# Reshaping an antibody against a DUF1858 protein

Our target is a DUF1858 domain-containing protein from Bryobacterales: MFRFDHLIRRDMIIREVKQRYPDTVPVFEALHFRTPCDDCDIETVARKNGLNTLDVVTALNEAAFGTKTESEENANNQ

Our starting binder is an antibody Fv: VH: QVQLQQSGAELVRPGTSVKVSCKASGYNLAAHSSEWIKQRPGQGLEWIGVIFLLVGYINYNEKFRVKATLTADKSSSTAYMQLSSLTSDDSAVYFCARYPFDYWGQGTLVTVSA VL: DIVMTQAAPSVPVTPGESVSISCRSSKSLTDSNGTTRLFWFLQRPGQSPQVLIYRASTRASGVPDRFSGSGSGTAFTLRISRVEAEDVGVYYCMQNYELPYTFGSGTRLEIK

Co-folded model of the target and the binder:
């Protein structure tokens, strides 16, 4: 089952990600970006703070979809 | 359900090291930041540092930079804190917690005694 | 480091009444997005701390609505209405505006 509308991507705006996926808020908070920029995309803020963009995006998707969602998708792909 | 289970109490000698474990269940440890906090008897709480394994992010309170070393192992779902060169000032209860501090381990008492 | 001050080391209360616990920071905790980076915790005797409030006024999941947080800038208040025996413990504020995170010294709630 494809879930492209549930995948967080590097070019998404942080404010919209937080609104659509509230469970991502703790991830953004824990990374202590020097100056939060919720109207910036994820890639811009990650790079500005010396973080690997793909690692940040992976952490955000884990927060939004979790182990239950991953287990369900993996079972469906088998 | 989310749970953090810490290793048991430690009675150790000055000048030695101790490693406290914090096993996470019910969630992906690597995808959340893990926080470590010190509480001495009759004193308040001190933040030691954070590890966020998936992002490769580790930060320490400068007070603990040489005292504490934070690691984590995704395969065993366990975060670790090693305290080195122990003195009596290190005698405390040590907690692990998941940001935003909605889940805490039960605490590990470390007693440094001559 | 940001200094967090809880001026009252203890506050007595009669069950069923309301109480307020104060916390001040040495620096504004409001970030550029307007979010106030402040937590309130309760540590009951013999237990780990538990979060009550984050972002100054957002109640954590499972926390009764008789707990409320308010304040911005450098001055913050935790209000507990209709205090119950289970509310006994030490209340801490903590800032997560910048590293290192720092805690207030705690305010013990005591039943009269």
């Amino acid at each position: 089952m494809f879930r492209f509308d549930h995948l967080i991507r590097r070019d998404m705006i942080i404010r919209e990600v937080k609104q659509r996926y509230p469970d991502t808020v703790p991830v953004f908070e824990a990374l202590h970006f020097r100056t939060p920029c919720d109207d910036c995309d994820i890639e811009t803020v990650a790079r500005k703070n010396g973080l690997n963009t793909l690692d940040v995006v992976t952490a955000l998707n884990e927060a939004a979809f979790g182990t239950k969602t991953e287990s369900e998708e993996n079972a469906n792909n088998q | 359900q989310v749970q953090l289970q810490q290793s048991g109490a430690e009675l150790v000698r000055p000048g030695t090291s101790v490693k406290v474990s914090c096993k996470a269940s019910g969630y992906n440890l690597a995808a959340h930041s893990s926080e470590w906090i010190k509480q001495r008897p009759g004193q308040g709480l001190e933040w030691i540092g954070v590890i966020f394994l998936l992002v490769g992010y580790i930060n320490y309170n400068e007070k603990f930079r040489v005292k504490a070393t934070l690691t984590a192992d995704k395969s065993s779902s366990t975060a670790y804190m090693q305290l080195s060169s122990l003195t009596s000032d290190d005698s405390a209860v040590y907690f692990c917690a998941r940001y935003p501090f909605d889940y805490w381990g039960q605490g590990t008492l470390v007693t440094v005694s001559a | 480091d940001i200094v967090m001050t809880q001026a009252a080391p203890s506050v007595p209360v009669t069950p069923g009444e309301s109480v307020s616990i104060s916390c001040r920071s040495s620096k504004s905790l409001t970030d550029s997005n307007g979010t106030t980076r402040l937590f309130w915790f309760l540590q009951r005797p013999g237990q780990s701390p538990q979060v009550l409030i984050y972002r100054a006024s957002t109640r954590a999941s499972g926390v009764p609505d008789r707990f409320s947080g308010s304040g911005s800038g450098t001055a913050f208040t935790l209000r507990i209405s209709r205090v119950e025996a289970e509310d006994v413990g030490v209340y801490y504020c903590m800032q997560n505006y910048e590293l290192p995170y720092t805690f207030g010294s705690g305010t013990r709630l005591e039943i009269k």

The site spans two helical stretches of the target, one carrying Pro26, Glu29 and Leu31, the other Ala59 and Glu62, along with loop residues including His32 and Pro36. VH mostly covers the helices, while VL reaches the loop and Glu29.

Binder residues are always marked VH or VL, and unmarked residues are the target's. Numbering runs sequentially along each chain. All the structures and binding effects we discuss are computed, and none is measured.

## VH Ser33Phe and VH Tyr99Phe

We begin with VH Ser33 in CDR-H1, which grazes Ala30, and VH Tyr99 in CDR-H3, which lies against Pro26, Glu29 and Ala30 and hydrogen-bonds to Glu29. With the starting design as the baseline, swapping both for phenylalanine lowers predicted affinity.

VH Phe99 lacks the hydroxyl for that bond, and VH Phe33 takes over Val27, Ala30 and Leu31 from VH Phe52. We seem to pay a hydrogen bond for packing we already had.

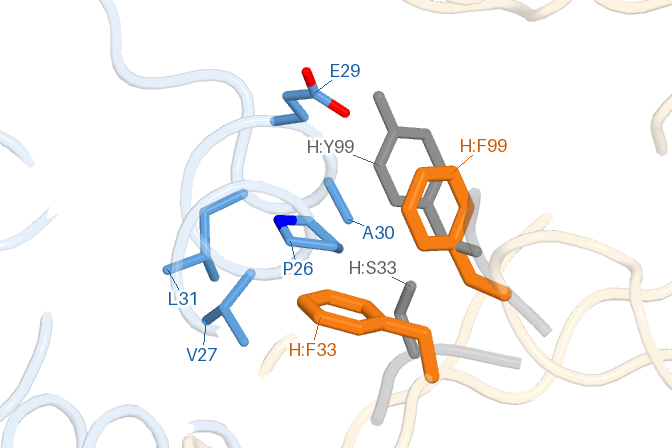
VH Tyr99Phe and VH Ser33Phe, with old side chains gray, new ones orange, and target Pro26, Val27, Glu29, Ala30 and Leu31 blue. Dashes in these pictures mark polar contacts in a single prediction; the text goes by what most predictions agree on, which may be fewer bonds.

## VH Leu54Trp and VL Arg55Ile

VH Leu54 in CDR-H2 rests on Thr58 and Ala59, while VL Arg55 in CDR-L2 forms a salt bridge with Glu29. This variant shows far poorer predicted binding.

The tryptophan touches Thr58 and Glu62, and the isoleucine finds no steady partner. VL Arg37 picks up a bridge to Glu29, but CDR-L1 loses contacts at Pro36 and Asp38, so the rearrangement may be costly.

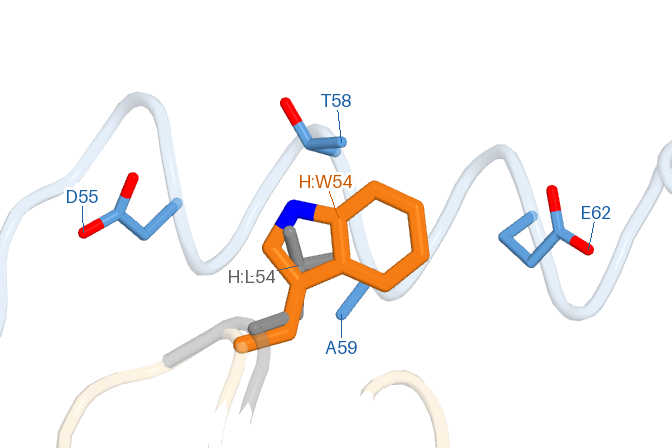
VH Leu54Trp beside target Asp55, Thr58, Ala59 and Glu62.

## VH Ala31Asn and VH Val55Gln

VH Ala31 touches Glu62, and VH Val55 sits in a hydrophobic patch formed by Leu31, Leu51 and Val56. This variant is expected to bind far more weakly than the running best.

The model finds no reliable placement, so we have no contacts to read. One possibility is that glutamine's polar amide suits that greasy patch poorly.

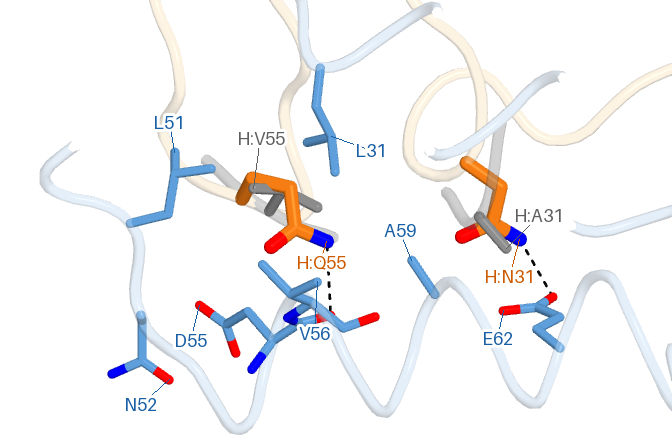
VH Val55Gln and VH Ala31Asn with target Leu31, Leu51, Val56 and Glu62.

## VH Leu54Tyr and VL Arg55Tyr

Now tyrosines replace both the leucine on Thr58 and Ala59 and the arginine paired with Glu29. Put simply, the modelled binder sticks less tightly.

VH Tyr54 keeps that packing and adds Glu62, while VL Tyr55 hydrogen-bonds to Glu29. A neutral hydroxyl may be a poor substitute for a positive charge.

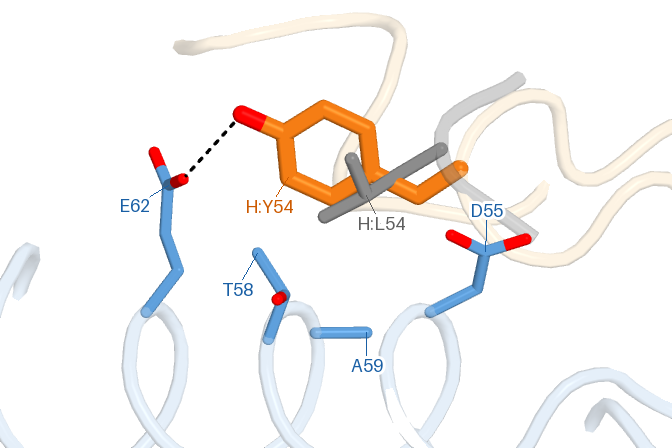
VH Leu54Tyr near target Thr58, Ala59 and Glu62.

## VH Phe52Leu and VL Tyr101Gln

VH Phe52 in CDR-H2 spans Val27, Ala30, Leu31 and Ala59, and VL Tyr101 in CDR-L3 leans on His32. Relative to the running best, these swaps raise predicted affinity, so we carry both forward.

The leucine touches only Leu31, and the glutamine stays on His32. The contacts don't explain the gain, though smaller side chains may let the surfaces settle together.

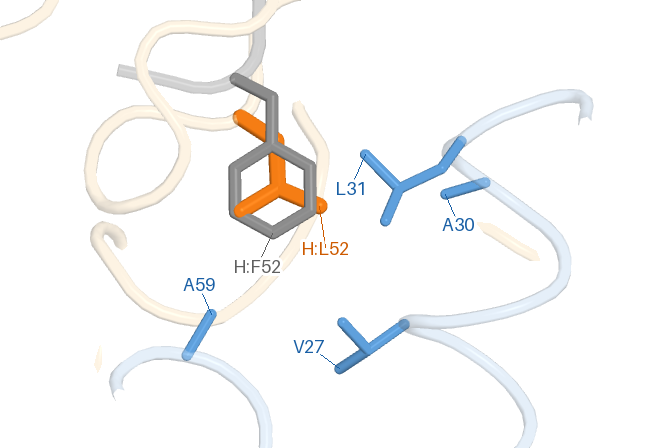
VH Phe52Leu with target Val27, Ala30, Leu31 and Ala59.

## VH Ser33Ala and VL Gln101Asn

VH Ser33 just brushes Ala30, and our new VL Gln101 rests on His32. The variant that trims both shows better predicted binding and becomes the running best.

Both new residues only skim those partners, but VL Arg37 gains a hydrogen bond to the Glu29 backbone. The benefit may therefore be indirect.

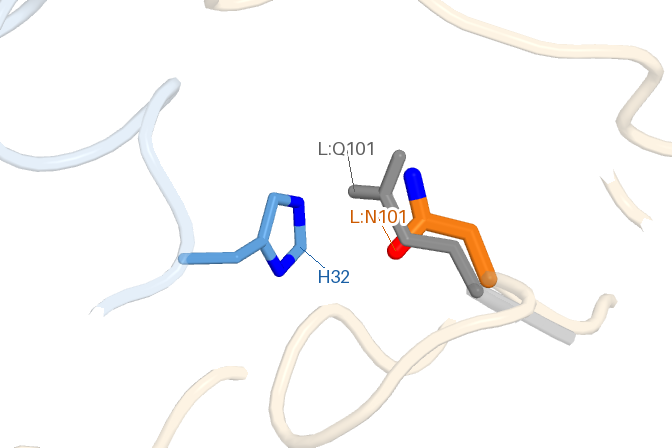
VL Gln101Asn beside target His32.

## VH Tyr99Trp and VL Arg55His

Both old residues hold Glu29, the tyrosine by a hydrogen bond and the arginine by a salt bridge. We expect much weaker binding from this variant than from the running best.

The tryptophan keeps the packing but bonds to the Pro26 backbone instead. The histidine, usually neutral, offers Glu29 a hydrogen bond, and CDR-L1 loosens around Pro36 and Asp38. Poorer pairing with the carboxylate probably contributes.

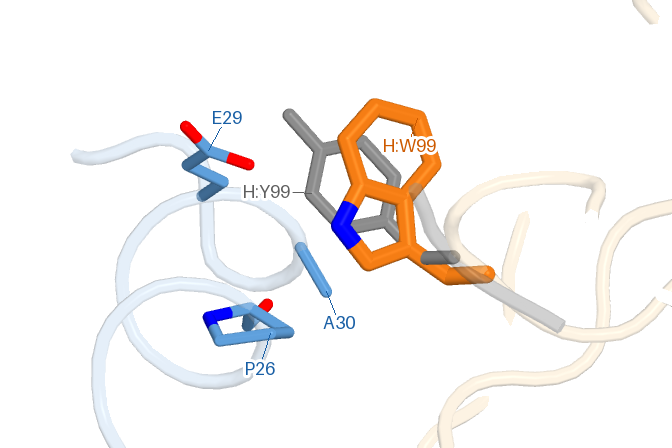
VH Tyr99Trp with target Pro26, Glu29 and Ala30.

## VL Arg37Asn and VL Asn101Val

VL Arg37 in CDR-L1 lies against Glu29 and bonds to its backbone, while VL Asn101 grazes His32. In short, these swaps loosen the predicted grip.

Neither replacement makes steady contact, and VL Asn33 slips off Pro36. Asparagine is probably too short to match the arginine's reach.

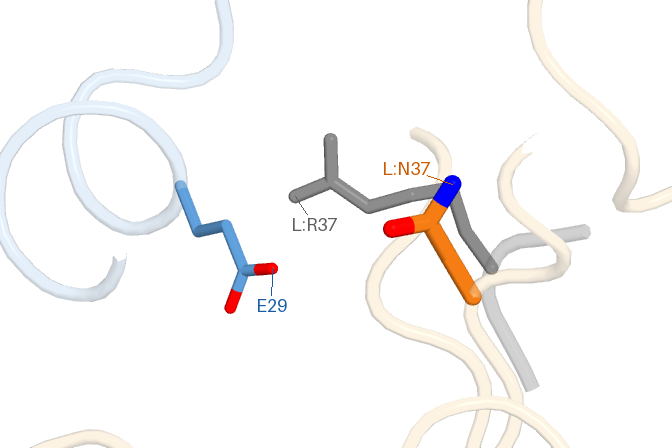
VL Arg37Asn near target Glu29.

## VL Asp31Glu and VL Leu99Pro

VL Asp31 in CDR-L1 sits against Pro36, and VL Leu99 in CDR-L3 against His32. Compared with the running best, this pair lowers computed affinity.

The proline still meets His32, but the glutamate has no lasting contact. VL Asn33 loses Pro36 and its bond to the Asp38 backbone, and VH Pro100 leaves Pro26. Either swap might unsettle the neighboring loops.

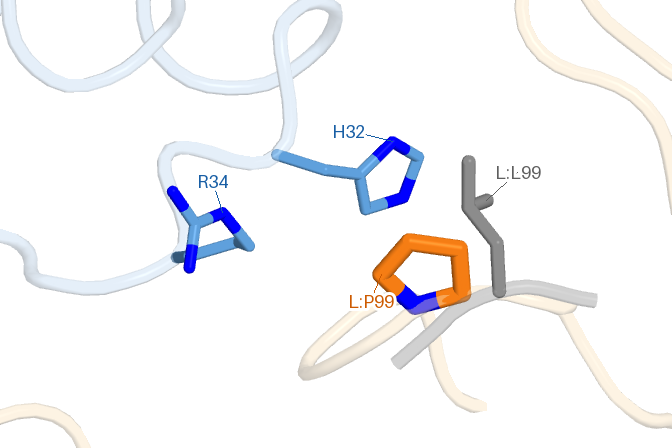
VL Leu99Pro with target His32 and Arg34.

## VH Asn28Ser and VL Asn96Ser

VH Asn28 in CDR-H1 hydrogen-bonds to Glu62, and VL Asn96 in CDR-L3 to His32. The double serine variant shows better modelled binding, and we keep both swaps.

Each serine holds the same partner, and VL Ser96 also bonds through its own backbone. VH Ser28 adds packing on Glu62, VH Ala31 on Ala59 and Ala63, and VH His32 on Ala63. Shorter polar side chains plausibly let that helix come closer.

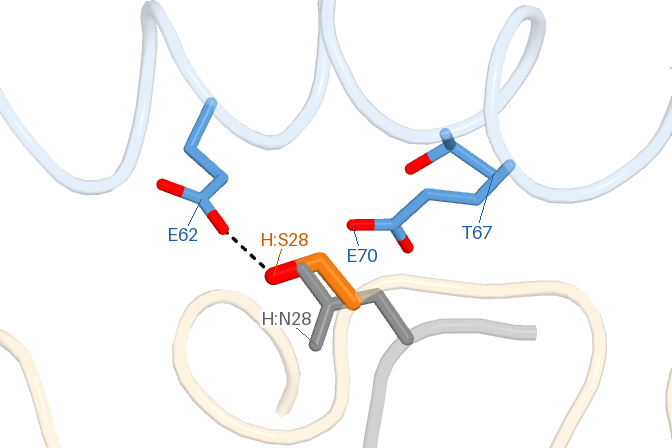
VH Asn28Ser with target Glu62, Thr67 and Glu70.

## VH Tyr57Asp and VL Ser96Ile

VH Tyr57 in CDR-H2 covers Leu31 and bonds to its backbone, while VL Ser96 bonds to His32. This variant is predicted to bind far more weakly than the running best.

All those bonds disappear, although the aspartate still touches Leu31, and CDR-L1 sheds contacts too. Isoleucine's side chain cannot hydrogen-bond, and a charge beside leucine probably adds to the cost.

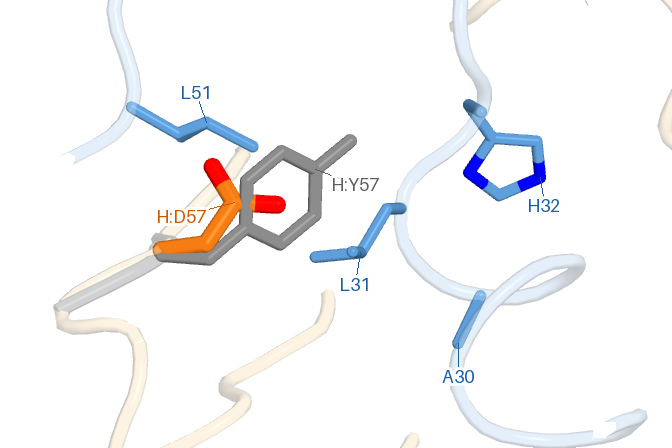
VH Tyr57Asp among target Ala30, Leu31, His32 and Leu51.

## VH Pro100Gly and VL Asp31Glu

VH Pro100 in CDR-H3 meets Pro26, and VL Asp31 meets Pro36. Put simply, the swaps make the binder stick far less tightly in the model.

No trustworthy pose emerges. Glycine may make CDR-H3 too flexible, but the glutamate also appears in an earlier weaker variant, so we can't separate the two.

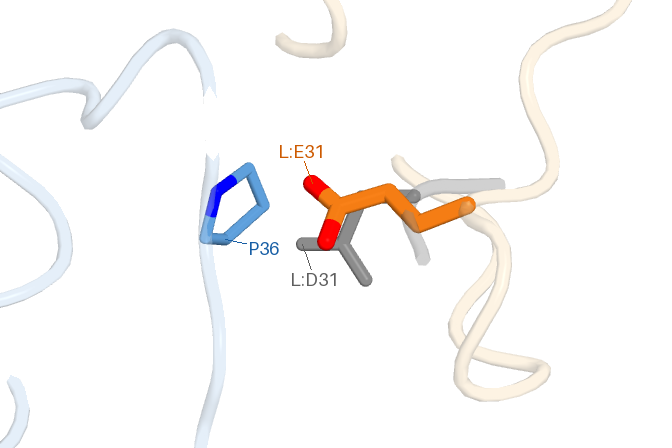
VL Asp31Glu beside target Pro36.

## VH Tyr57Phe and VL Arg55Thr

Here we change the tyrosine bonded to the Leu31 backbone and the arginine bridging to Glu29. With the running best as the baseline, predicted affinity falls.

The phenylalanine covers Leu31 without the bond, the threonine has no steady contact, and VL Ser96 loses a bond to His32. Those missing polar links are the likely cause.

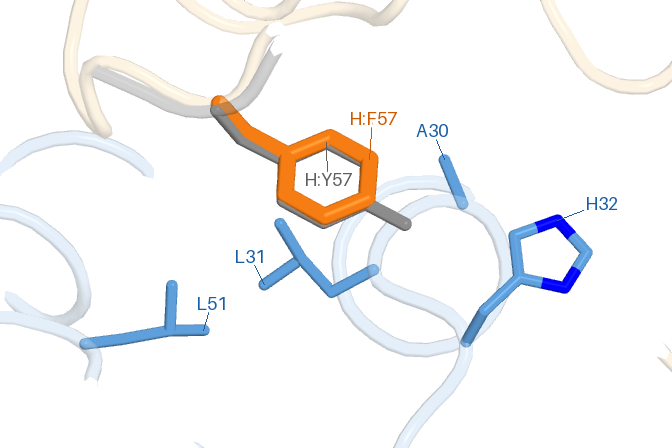
VH Tyr57Phe near target Leu31, His32 and Leu51.

## VL Asp31Lys and VL Leu99Ile

We return to VL Asp31 on Pro36 and VL Leu99 on His32. This variant shows essentially unchanged predicted binding, so the running best stands.

Both contacts survive. The lysine bonds to the Phe33 backbone, VH Tyr57 bonds to His32, and VH Leu52 reaches Val27. However, VL Ser96 and VL Asn33 lose hydrogen bonds, so gains and losses may cancel.

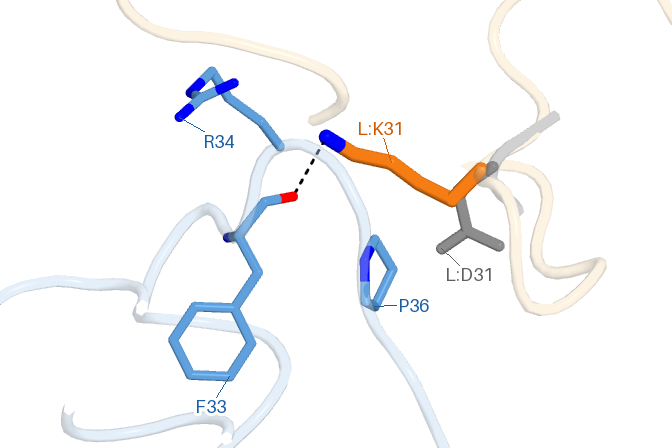
VL Asp31Lys with target Phe33, Arg34 and Pro36.

## VH Val55Gln and VL Arg55His

VH Val55 nestles among Leu31, Leu51 and Val56, and VL Arg55 pairs with Glu29. Expected binding for this variant is much weaker than for the running best.

The pose shifts, the glutamine leaves the patch, and the histidine gives Glu29 only a hydrogen bond. CDR-H2 finds other contacts while CDR-H1 loses packing on Ala59, Glu62 and Ala63. Giving up both a hydrophobic anchor and a charge pair probably unseats the binder.

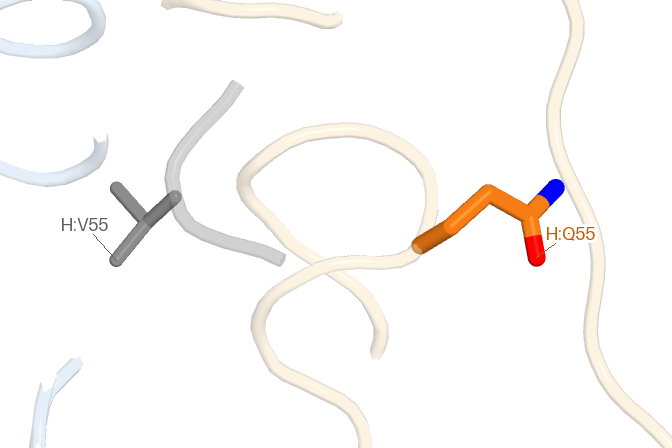
VH Val55Gln, with the old binder laid onto the new pose and no target residue near enough to draw.

## VH Leu54Arg and VH Tyr99Asn

VH Leu54 now touches Ala59 and Glu62, while VH Tyr99 covers Pro26 and Ala30 and bonds to Glu29. In plain terms, the predicted hold becomes far looser.

The placement is too uncertain to show why. Asparagine may be too small to do the tyrosine's job, even if arginine could pair with a nearby acid.

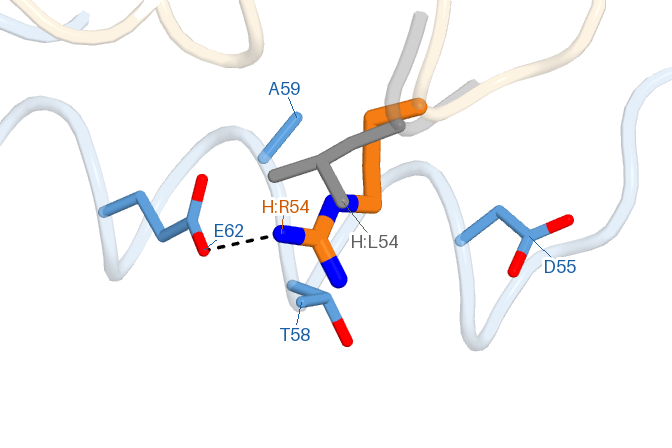
VH Leu54Arg with target Asp55, Thr58, Ala59 and Glu62.

## What this target wants

Our overall best design is: VH: QVQLQQSGAELVRPGTSVKVSCKASGYSLAAHASEWIKQRPGQGLEWIGVILLLVGYINYNEKFRVKATLTADKSSSTAYMQLSSLTSDDSAVYFCARYPFDYWGQGTLVTVSA VL: DIVMTQAAPSVPVTPGESVSISCRSSKSLTDSNGTTRLFWFLQRPGQSPQVLIYRASTRASGVPDRFSGSGSGTAFTLRISRVEAEDVGVYYCMQSYELPNTFGSGTRLEIK

It carries VH Asn28Ser, VH Ser33Ala, VH Phe52Leu, VL Asn96Ser and VL Tyr101Asn. Its interface is confidently modelled, and it is predicted to bind far better than the start.

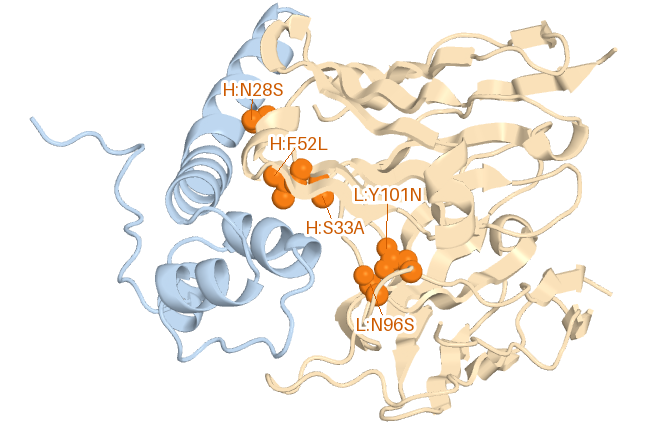
The final complex, with the target pale blue, the binder pale orange and side chains changed from the start as orange spheres.

Every swap comes paired, so lessons about single positions are inferences. The predictions favor surrounding Glu29 with a positive charge from VL Arg55, a hydroxyl from VH Tyr99 and the long reach of VL Arg37. At Leu31, they favor hydrophobic VH Val55 and VH Leu52 alongside the ring and hydroxyl of VH Tyr57. VH Leu54 on Ala59 and VH Pro100 on Pro26 add packing, while CDR-L1 holds Pro36 and Asp38.

Elsewhere they favor compact side chains: serines at VH 28 and VL 96 to bond with Glu62 and His32, alanine at VH 33, and asparagine at VL 101. They disfavor variants that weaken the Glu29 pairing, put polar side chains against the Leu31 patch, enlarge VH 33 or VH 54, or place glutamate at VL 31.